# Fitting an antibody to a helix and its neighboring loops

A protein surface that mixes charged side chains, hydrophobic patches and exposed backbone poses a chemical problem: a binder must cover the greasy parts while replacing the hydrogen bonds that polar groups lose when water leaves. The target here, an FeS cluster biogenesis domain-containing protein from Carnobacteriaceae, presents such a surface to an antibody Fv. The structures and binding effects described, however plausible, are computed predictions rather than measurements.

Target: MYLTITESAQKKIETTCSRHPGQLVFYYESRIGCTCGNNGIFLLKIIQQNDPELDATISSSLGDLPVQGWSLPFLDDEMKLDYNETKSTLVLRSNSGLINDNLLILNDANQAVF

Starting design: VH: QVQLVQSGAEVKKPGASVKVSCKASGYTFTDYWINWMRQAPGQGLEWMGMIDREEGSTTYADKFQGRVTFTLDTSISTAYMELSRLRSDDTAVYYCARQDGMSYSFDYWGQGTLVTVSS VL: DVVMTQSPLSLPVTLGQPASISCRSSQSLPEFFFKYYVHWYLQKPGQSPQLLIYLGSKRFSGVPDRFSGSGSGTDFTLKISRVEAEDVGVYYCMQSIQYPMTFGQGTKLEIK

Modelled complex:
């Protein structure tokens, strides 16, 4: 399982991490409140507290990213995180299609920092 | 020239509070996070926490949670650390340091503030 | 919490000889942007700590090239190729990527 992060997405992530220090993690947010099927989303977090649920990793072009091990079945073997210059958004795709077209980076308080 | 200048030494009794200042110069204060460390006599360095320059939010080491408060006054480029309910084992030199955003290292440190807690 | 364990804790060395200080983390540290967030500080007698090496291997501005750092995963090393009198003090490693941030115990370098 591998996440390719494009040069443009990497620059946005690096700028965000320089302003908001912490550990960058890949995160499945399942608390969206919908009752039908799998309604969670994948996003990034910058955390300043250890989270024991982050018990697995995803290899990426930025190094290994911690992730919840139980969320891995929702991903494909090959994924790409890119930056959409027109919309100023991070976009996560896989071989199976679009996963998240507005991928946020959150802090520990679940506030968007990107 | 980057410089962090801390307030002077303090002598306190158990149960009191202390507030240490850290005045920054030579850089844009709001571009960098401030971290606080302490060093008991003859001992090593211990990270106490840090303060977010954008929202004033704080991250404290669990050991100090509930006893320490970090604040900022950006108009005078000054950070503050207040430690309450002092005990004799809080006797230490307290340091502020600037955190580099790219490396997360502490590239510039204050001169240290000795806080002595004695009955 | 990540424990950073330094070895040795006391390091008497002859002037002009090499010195080596080990720092081991209790768990493998995350590598972001292919960087290890492990740093080395020197606290000279009566002074504040000063940054020597950052991101495992990079020398801070003004640090002599006799200082070098290396390491990955759990094992990090600071080397001094030829010890000088001004190198006396306590050396600390630190990791800054997992919270709380943690320092090693310190290694006191002395000239024998």
């Amino acid at each position: 399982m591998y996440l390719t992060i494009t040069e443009s997405a990497q620059k946005k992530i690096e700028t965000t991490c320089s302003r908001h220090p912490g550990q960058l993690v890949f995160y499945y947010e399942s608390r969206i409140g919908c009752t039908c099927g799998n309604n969670g989303i994948f996003l990034l977090k910058i955390i300043q507290q250890n989270d024991p649920e982050l018990d697995a990793t995803i290899s990426s072009s930025l190094g290994d990213l911690p992730v919840q091990g139980w969320s891995l079945p929702f991903l494909d073997d090959e994924m790409k995180l890119d930056y959409n210059e027109t919309k100023s958004t991070l976009v996560l795709r896989s071989n199976s299609g679009l996963i998240n077209d507005n991928l946020l980076i959150l802090n520990d308080a679940n506030q968007a920092v990107f | 020239q980057v410089q962090l200048v801390q307030s002077g030494a303090e002598v306190k009794k158990p149960g009191a509070s202390v507030k240490v200042s850290c005045k920054a110069s030579g850089y844009t204060f709001t571009d960098y996070w401030i971290n606080w460390m302490r060093q008991a006599p003859g001992q090593g360095l211990e990270w106490m926490g840090m303060i977010d320059r954008e929202e004033g939010s704080t991250t404290y080491a669990d050991k100090f949670q509930g006893r320490v408060t970090f604040t900022l006054d950006t108009s005078i480029s000054t950070a503050y650390m207040e430690l309450s309910r002092l005990r004799s084992d809080d006797t230490a030199v307290y340091y502020c340091a600037r955190q580099d955003g790219m490396s997360y290292s502490f590239d510039y440190w204050g001169q240290g503030t000795l806080v002595t807690v004695s009955s | 919490d990540v424990v950073m364990t330094q070895s040795p804790l006391s390091l008497p060395v002859t002037l002009g000889q090499p010195a080596s200080i080990s720092c081991r983390s209790s768990q493998s540290l995350p590598e972001f942007f292919f960087k290890y967030y492990v740093h080395w500080y020197l606290q000279k007698p009566g002074q504040s700590p000063q940054l020597l090496i950052y991101l495992g291997s990079k020398r801070f501005s003004g640090v002599p090239d006799r200082f070098s750092g290396s390491g990955s995963g759990t094992d990090f090393t600071l080397k001094i190729s030829r010890v000088e009198a001004e190198d006396v003090g306590v050396y600390y490693c630190m990791q800054s990527i997992q919270y709380p941030m943690t320092f090693g115990q310190g290694t006191k370098l002395e000239i024998k």

Numbering is sequential along each chain. Antibody residues are labeled heavy or light, and all others belong to the target. Each trial modifies the baseline, meaning the best design so far.

## The loop around target Pro21 and Gly22

Trial 1 puts aspartate in place of heavy Glu55, threonine in place of heavy Tyr104 and leucine in place of light Pro30. The glutamate grazes Gln111 and the proline rests on Gln23. The tyrosine covers Pro21 and hydrogen-bonds to the backbone of Cys17 and Gly22.

The thing to know about these swaps is that they greatly weaken the predicted interaction. No reliable binding pose emerges, so contacts cannot explain the loss. The starting design remains the baseline.

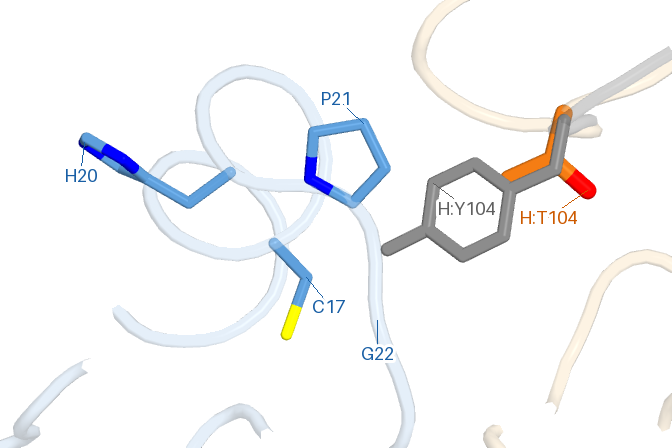
Threonine in place of heavy Tyr104 near target Cys17, Pro21 and Gly22, with the old side chain gray, the new one orange and the target blue. Throughout, dashed lines are the polar contacts of just the one model drawn; the text follows the consensus of the predictions, so the two can differ.

Trial 2 puts glutamine in place of light Phe32, which lies against Gln23, Leu24, Leu65 and Pro66. This variant's modelled engagement with the target intensifies greatly, and it becomes the baseline.

Glutamine still touches Gln23 and Leu24 and adds hydrogen bonds to the backbone of Gly22 and Leu24, while light Phe33 gains contact with Leu24. The amide probably satisfies backbone groups that a phenyl ring can only cover.

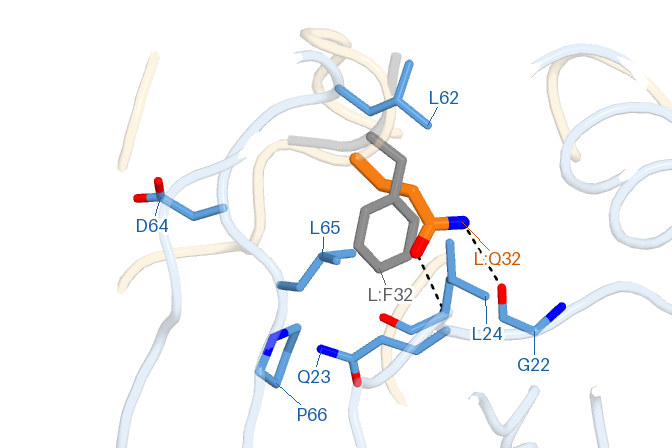
Glutamine in place of light Phe32, with target Gly22, Gln23, Leu24, Leu65 and Pro66.

Trial 3 puts lysine in place of heavy Tyr104, asparagine in place of light Phe34 and leucine in place of light Tyr99. The heavy tyrosine meets Cys17, Pro21 and Gly22, the phenylalanine covers Ser61 through Gly63, and the light tyrosine touches Gly22 and Gln48. With these swaps built in, the target is expected to find the antibody a far looser partner, so the baseline stands.

Asparagine and leucine both bond to target backbone, but lysine keeps only the Cys17 bond, and light Gln32 loses its bond to Gly22. Uncovering the Pro21 loop may outweigh the gains.

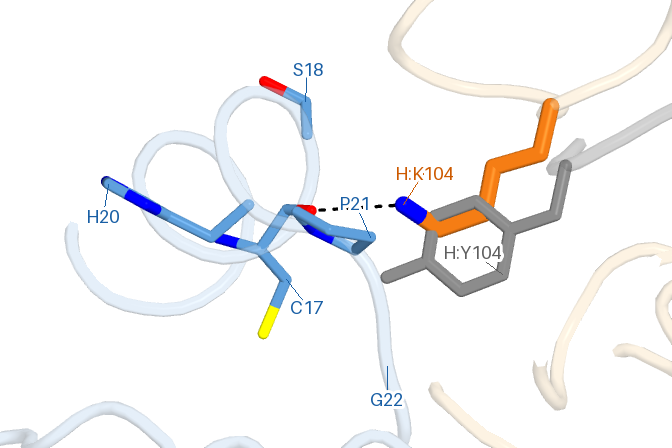
Lysine in place of heavy Tyr104, with target Cys17, Pro21 and Gly22.

## Around target Arg19, Gln23 and Gln48

Trial 4 puts proline in place of heavy Arg53, which brushes Arg19, and leucine in place of light Ile97, which rests on Gln23. With this pair, predicted binding comes out stronger than for the baseline, and both swaps carry forward.

Leucine keeps the Gln23 contact, while proline makes no lasting contact. Removing a positive charge near Arg19 plausibly relieves repulsion, though a better leucine fit could also contribute.

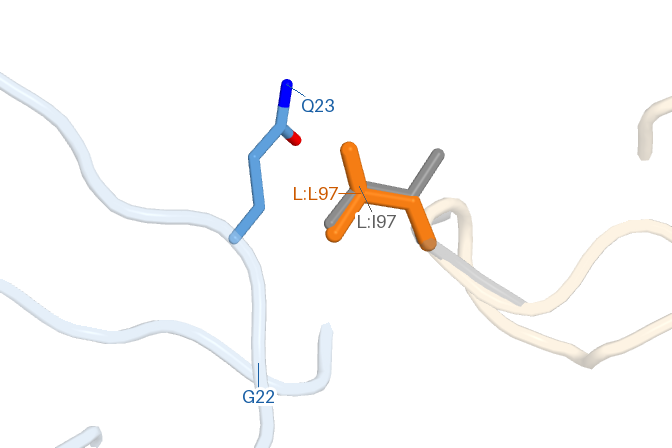
Leucine in place of light Ile97, beside target Gly22 and Gln23.

Trial 5 puts lysine in place of heavy Asp31, which skims Arg19, and aspartate in place of heavy Glu54, which forms a salt bridge with it. The computed outcome is a binder on par with the baseline, and neither swap is kept.

The shorter acid preserves the salt bridge, and the lysine's backbone hydrogen-bonds to Arg19. The retained charge pairing may be why little changes.

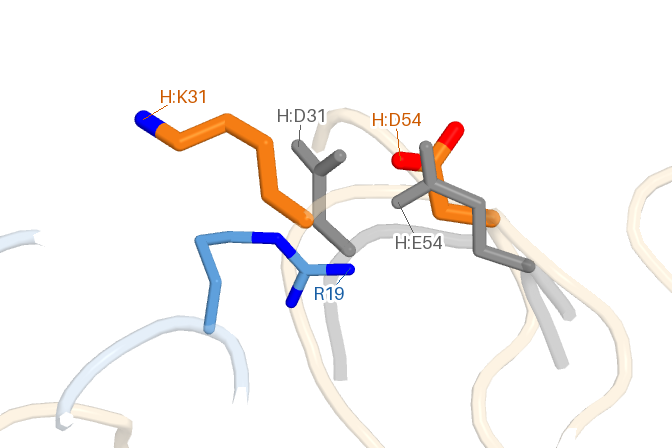
Aspartate in place of heavy Glu54 and lysine in place of heavy Asp31, with target Arg19.

Trial 6 evaluates valine in place of heavy Thr30, at the fringe of Arg19, and serine in place of heavy Tyr104, which meets Cys17, Pro21 and Gly22. The resulting antibody is predicted to be a far looser binder, and the baseline stays.

Valine remains peripheral, serine holds no stable contact, and light Gln32 stops packing against Leu24. Serine has a hydroxyl but probably lacks the reach and surface of tyrosine.

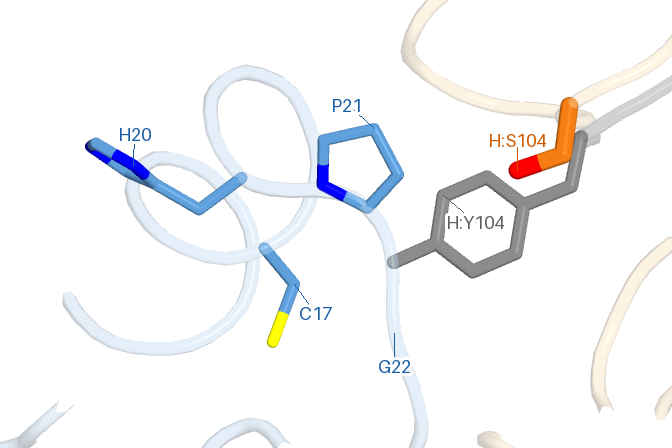
Serine in place of heavy Tyr104, with target Cys17, Pro21 and Gly22.

Trial 7 puts aspartate in place of heavy Thr59, which touches and hydrogen-bonds to Gln48. What matters about this swap is that it leaves the predicted interaction about the same, so it is not adopted. Aspartate hardly reaches Gln48, suggesting that the threonine's bond is worth little more than bonds to water.

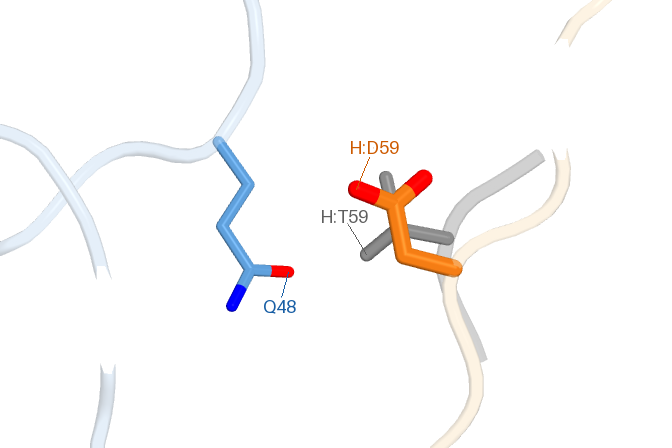
Aspartate in place of heavy Thr59, beside target Gln48.

## The loops at target Leu62, Pro21 and Gln48

Trial 8 puts aspartate in place of heavy Tyr104, asparagine in place of light Glu31 and isoleucine in place of light Phe34. The tyrosine spans Cys17, Pro21 and Gly22, the glutamate grazes Asp64, and the phenylalanine covers Ser61 through Gly63.

This variant's modelled engagement fades sharply, and the baseline holds. There is no trustworthy pose to interpret, although removing heavy Tyr104 is common to every large loss so far.

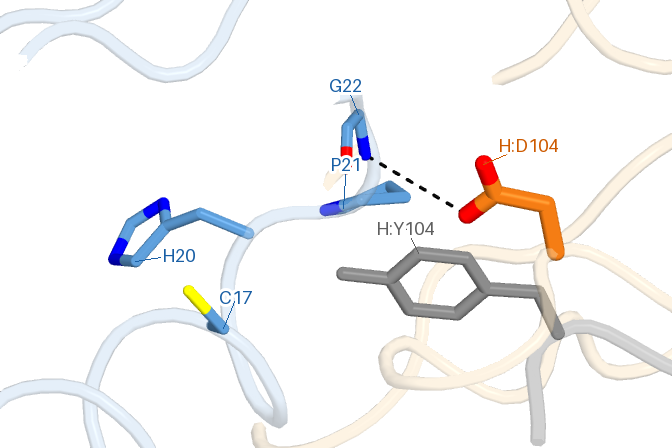
Aspartate in place of heavy Tyr104, with target Cys17, Pro21 and Gly22.

Trial 9 puts methionine in place of heavy Tyr104, isoleucine in place of light Phe33 and tryptophan in place of light Phe34. Light Phe33 nestles among Ile13, Glu14, Cys17, Leu24 and Leu62, while the other rings cover the Pro21 and Leu62 loops.

Given these swaps, the target is expected to find a much looser partner, so none is kept. The pose is again uncertain, and no single ring can be blamed.

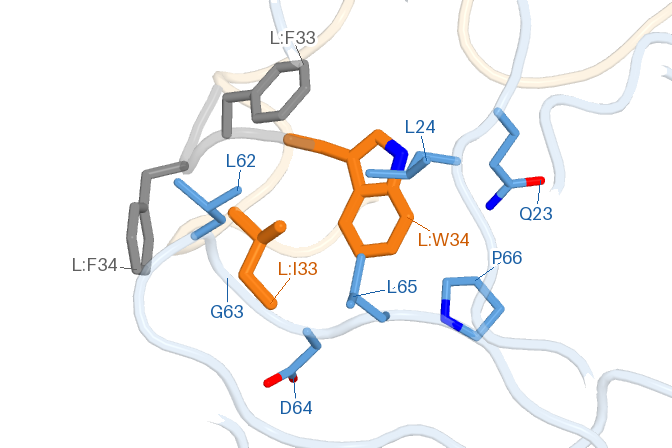
Isoleucine in place of light Phe33 and tryptophan in place of light Phe34, overlaid on the baseline's pose near target Leu24, Leu62 and Gly63.

Trial 10 puts lysine in place of heavy Thr30, which brushes Arg19, and glycine in place of light Tyr99, which lies against Gly22 and Gln48. With these swaps, computed binding comes out about equal, and the baseline is retained.

Lysine finds no steady partner, and glycine only skims Gln48 and Asn50. This tyrosine ring apparently contributes little despite its contacts.

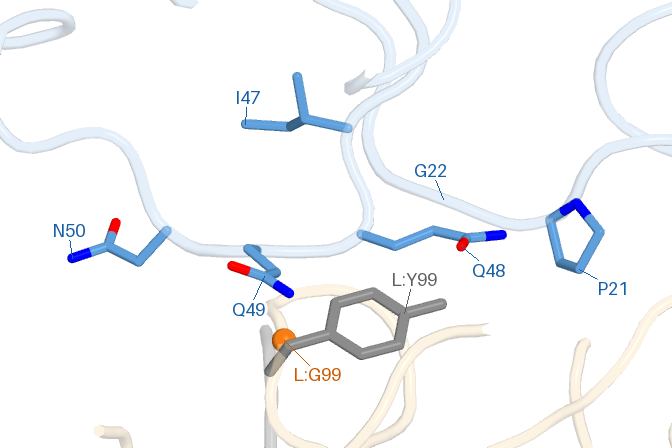
Glycine in place of light Tyr99, with target Gly22, Gln48 and Asn50.

Trial 11 puts arginine in place of heavy Gln99, asparagine in place of light Phe34 and leucine in place of light Gln98. The old residues respectively touch Pro21, cover Ser61 through Gly63 and graze Gln23. The predicted outcome is a tighter binder, which becomes the baseline.

Arginine stays against Pro21 and hydrogen-bonds to the Ser18 backbone. Asparagine bonds to the backbone of Ser61 and Gly63, its own backbone pairs with that of Leu62, and leucine settles on Gln23. Glu14 gains contact with heavy Met102 and a salt bridge with light Lys35, while heavy Tyr104 releases Cys17 and Pro21. The added backbone bonds probably help, but the credit belongs to the set.

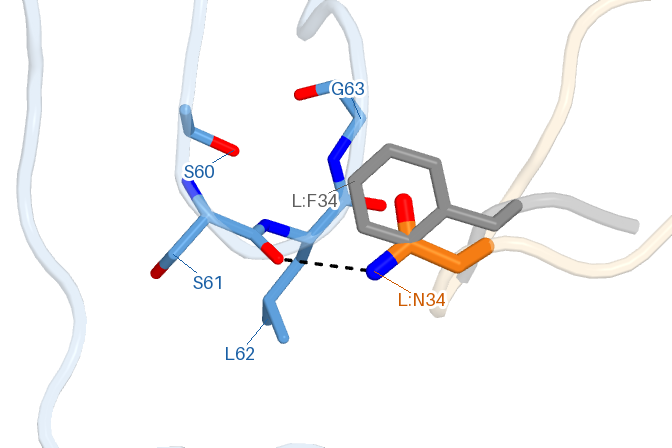
Asparagine in place of light Phe34, with target Ser61, Leu62 and Gly63.

## From target Pro21 to the Leu24 strand

Trial 12 evaluates glutamate in place of heavy Thr30, which grazes Arg19, and tyrosine in place of heavy Met50, which rests on Pro21. The result is predicted to be a looser binder than the baseline and is set aside.

Glutamate stays peripheral. The new tyrosine bonds to Gln48 and heavy Tyr104 regains contacts, but light Asn34 loses its Gly63 bond and light Leu98 leaves Gln23. The bulkier ring may shift the antibody at the light chain's expense.

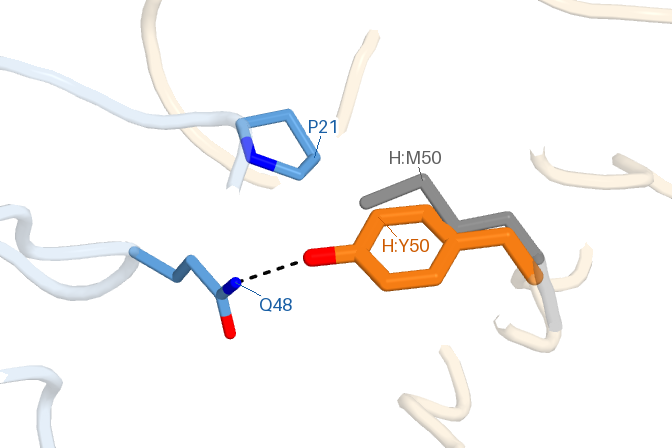
Tyrosine in place of heavy Met50, with target Pro21 and Gln48.

Trial 13 puts isoleucine in place of light Gln32, which bonds to the Gly22 and Leu24 backbone, and leucine in place of light Tyr99, which touches Pro21, Gly22 and Gln48. The point about this pair is that it weakens the modelled interaction, so the baseline stands.

Isoleucine touches only Leu62, leucine keeps only Gln48, and light Asn34 loses its hold on Ser61 and Leu62. Since an earlier baseline tolerates glycine at light position 99, the missing amide is the likelier cause.

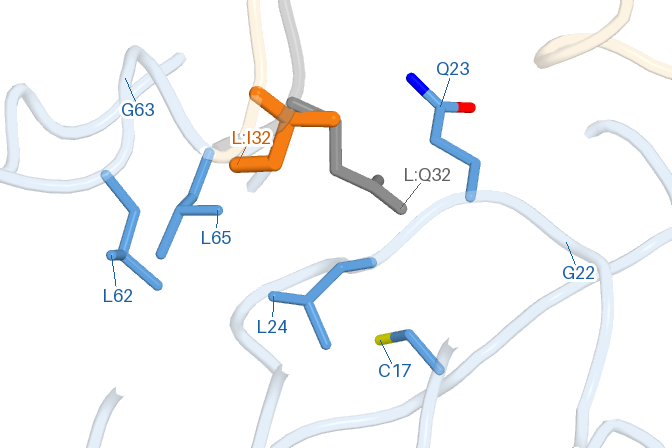
Isoleucine in place of light Gln32, with target Gly22, Leu24 and Leu62.

Trial 14 puts glutamate in place of heavy Asp31, histidine in place of heavy Met102 and asparagine in place of light Gln32. The aspartate now forms a salt bridge with Arg19, the methionine touches Glu14, and the glutamine engages Gly22 through Leu24. If these swaps are made, the target is expected to find a looser partner, and the baseline remains.

Asparagine keeps the backbone bonds but no longer packs against Gln23 and Leu24. Glutamate merely brushes Arg19, histidine makes no lasting contact, and light Lys35 loses its salt bridge. Several small losses probably add up.

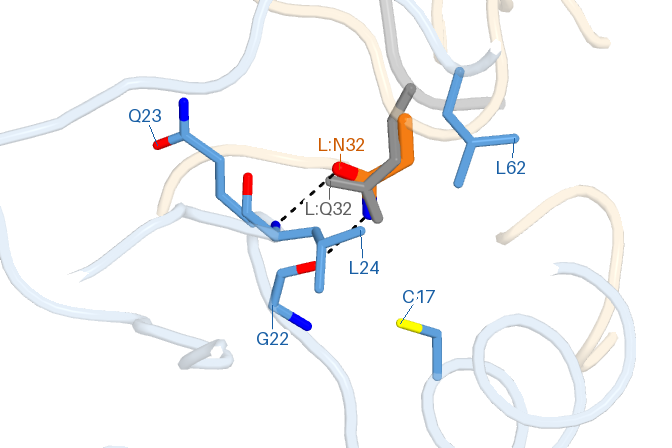
Asparagine in place of light Gln32, with target Gly22, Gln23 and Leu24.

## The whole interface

The best design comes from trial 11 and is predicted to bind far more tightly than the start. It carries heavy Pro53 and Arg99, with light Gln32, Asn34, Leu97 and Leu98.

Final design: VH: QVQLVQSGAEVKKPGASVKVSCKASGYTFTDYWINWMRQAPGQGLEWMGMIDPEEGSTTYADKFQGRVTFTLDTSISTAYMELSRLRSDDTAVYYCARRDGMSYSFDYWGQGTLVTVSS VL: DVVMTQSPLSLPVTLGQPASISCRSSQSLPEQFNKYYVHWYLQKPGQSPQLLIYLGSKRFSGVPDRFSGSGSGTDFTLKISRVEAEDVGVYYCMQSLLYPMTFGQGTKLEIK

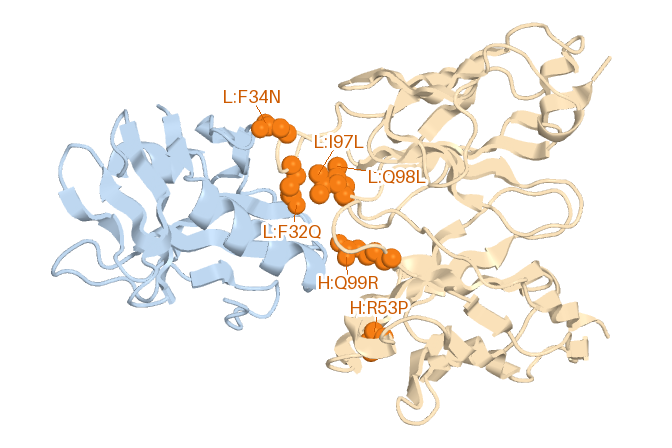
The final complex, with the target pale blue, the binder pale orange and side chains that differ from the start as orange spheres.

The predictions favor polar side chains that reach this target's exposed backbone. Light Gln32 is the clearest case, while light Asn34 and heavy Arg99 have support only as part of a group. Around them, light Phe33 covers the hydrophobic patch, heavy Trp33 lies on Pro21, and light Leu97 and Leu98 meet Gln23. Charges are complementary, with heavy Asp31 facing Arg19 and light Lys35 facing Glu14. Heavy Thr59 and light Tyr99 appear more forgiving.

The predictions also favor keeping heavy Tyr104. Every variant lacking it fares far worse, although it is never swapped alone and its contacts recede in the final model. They argue, more tentatively, against arginine at heavy position 53, a bulky ring at heavy position 50, and a shorter or purely hydrophobic side chain at light position 32.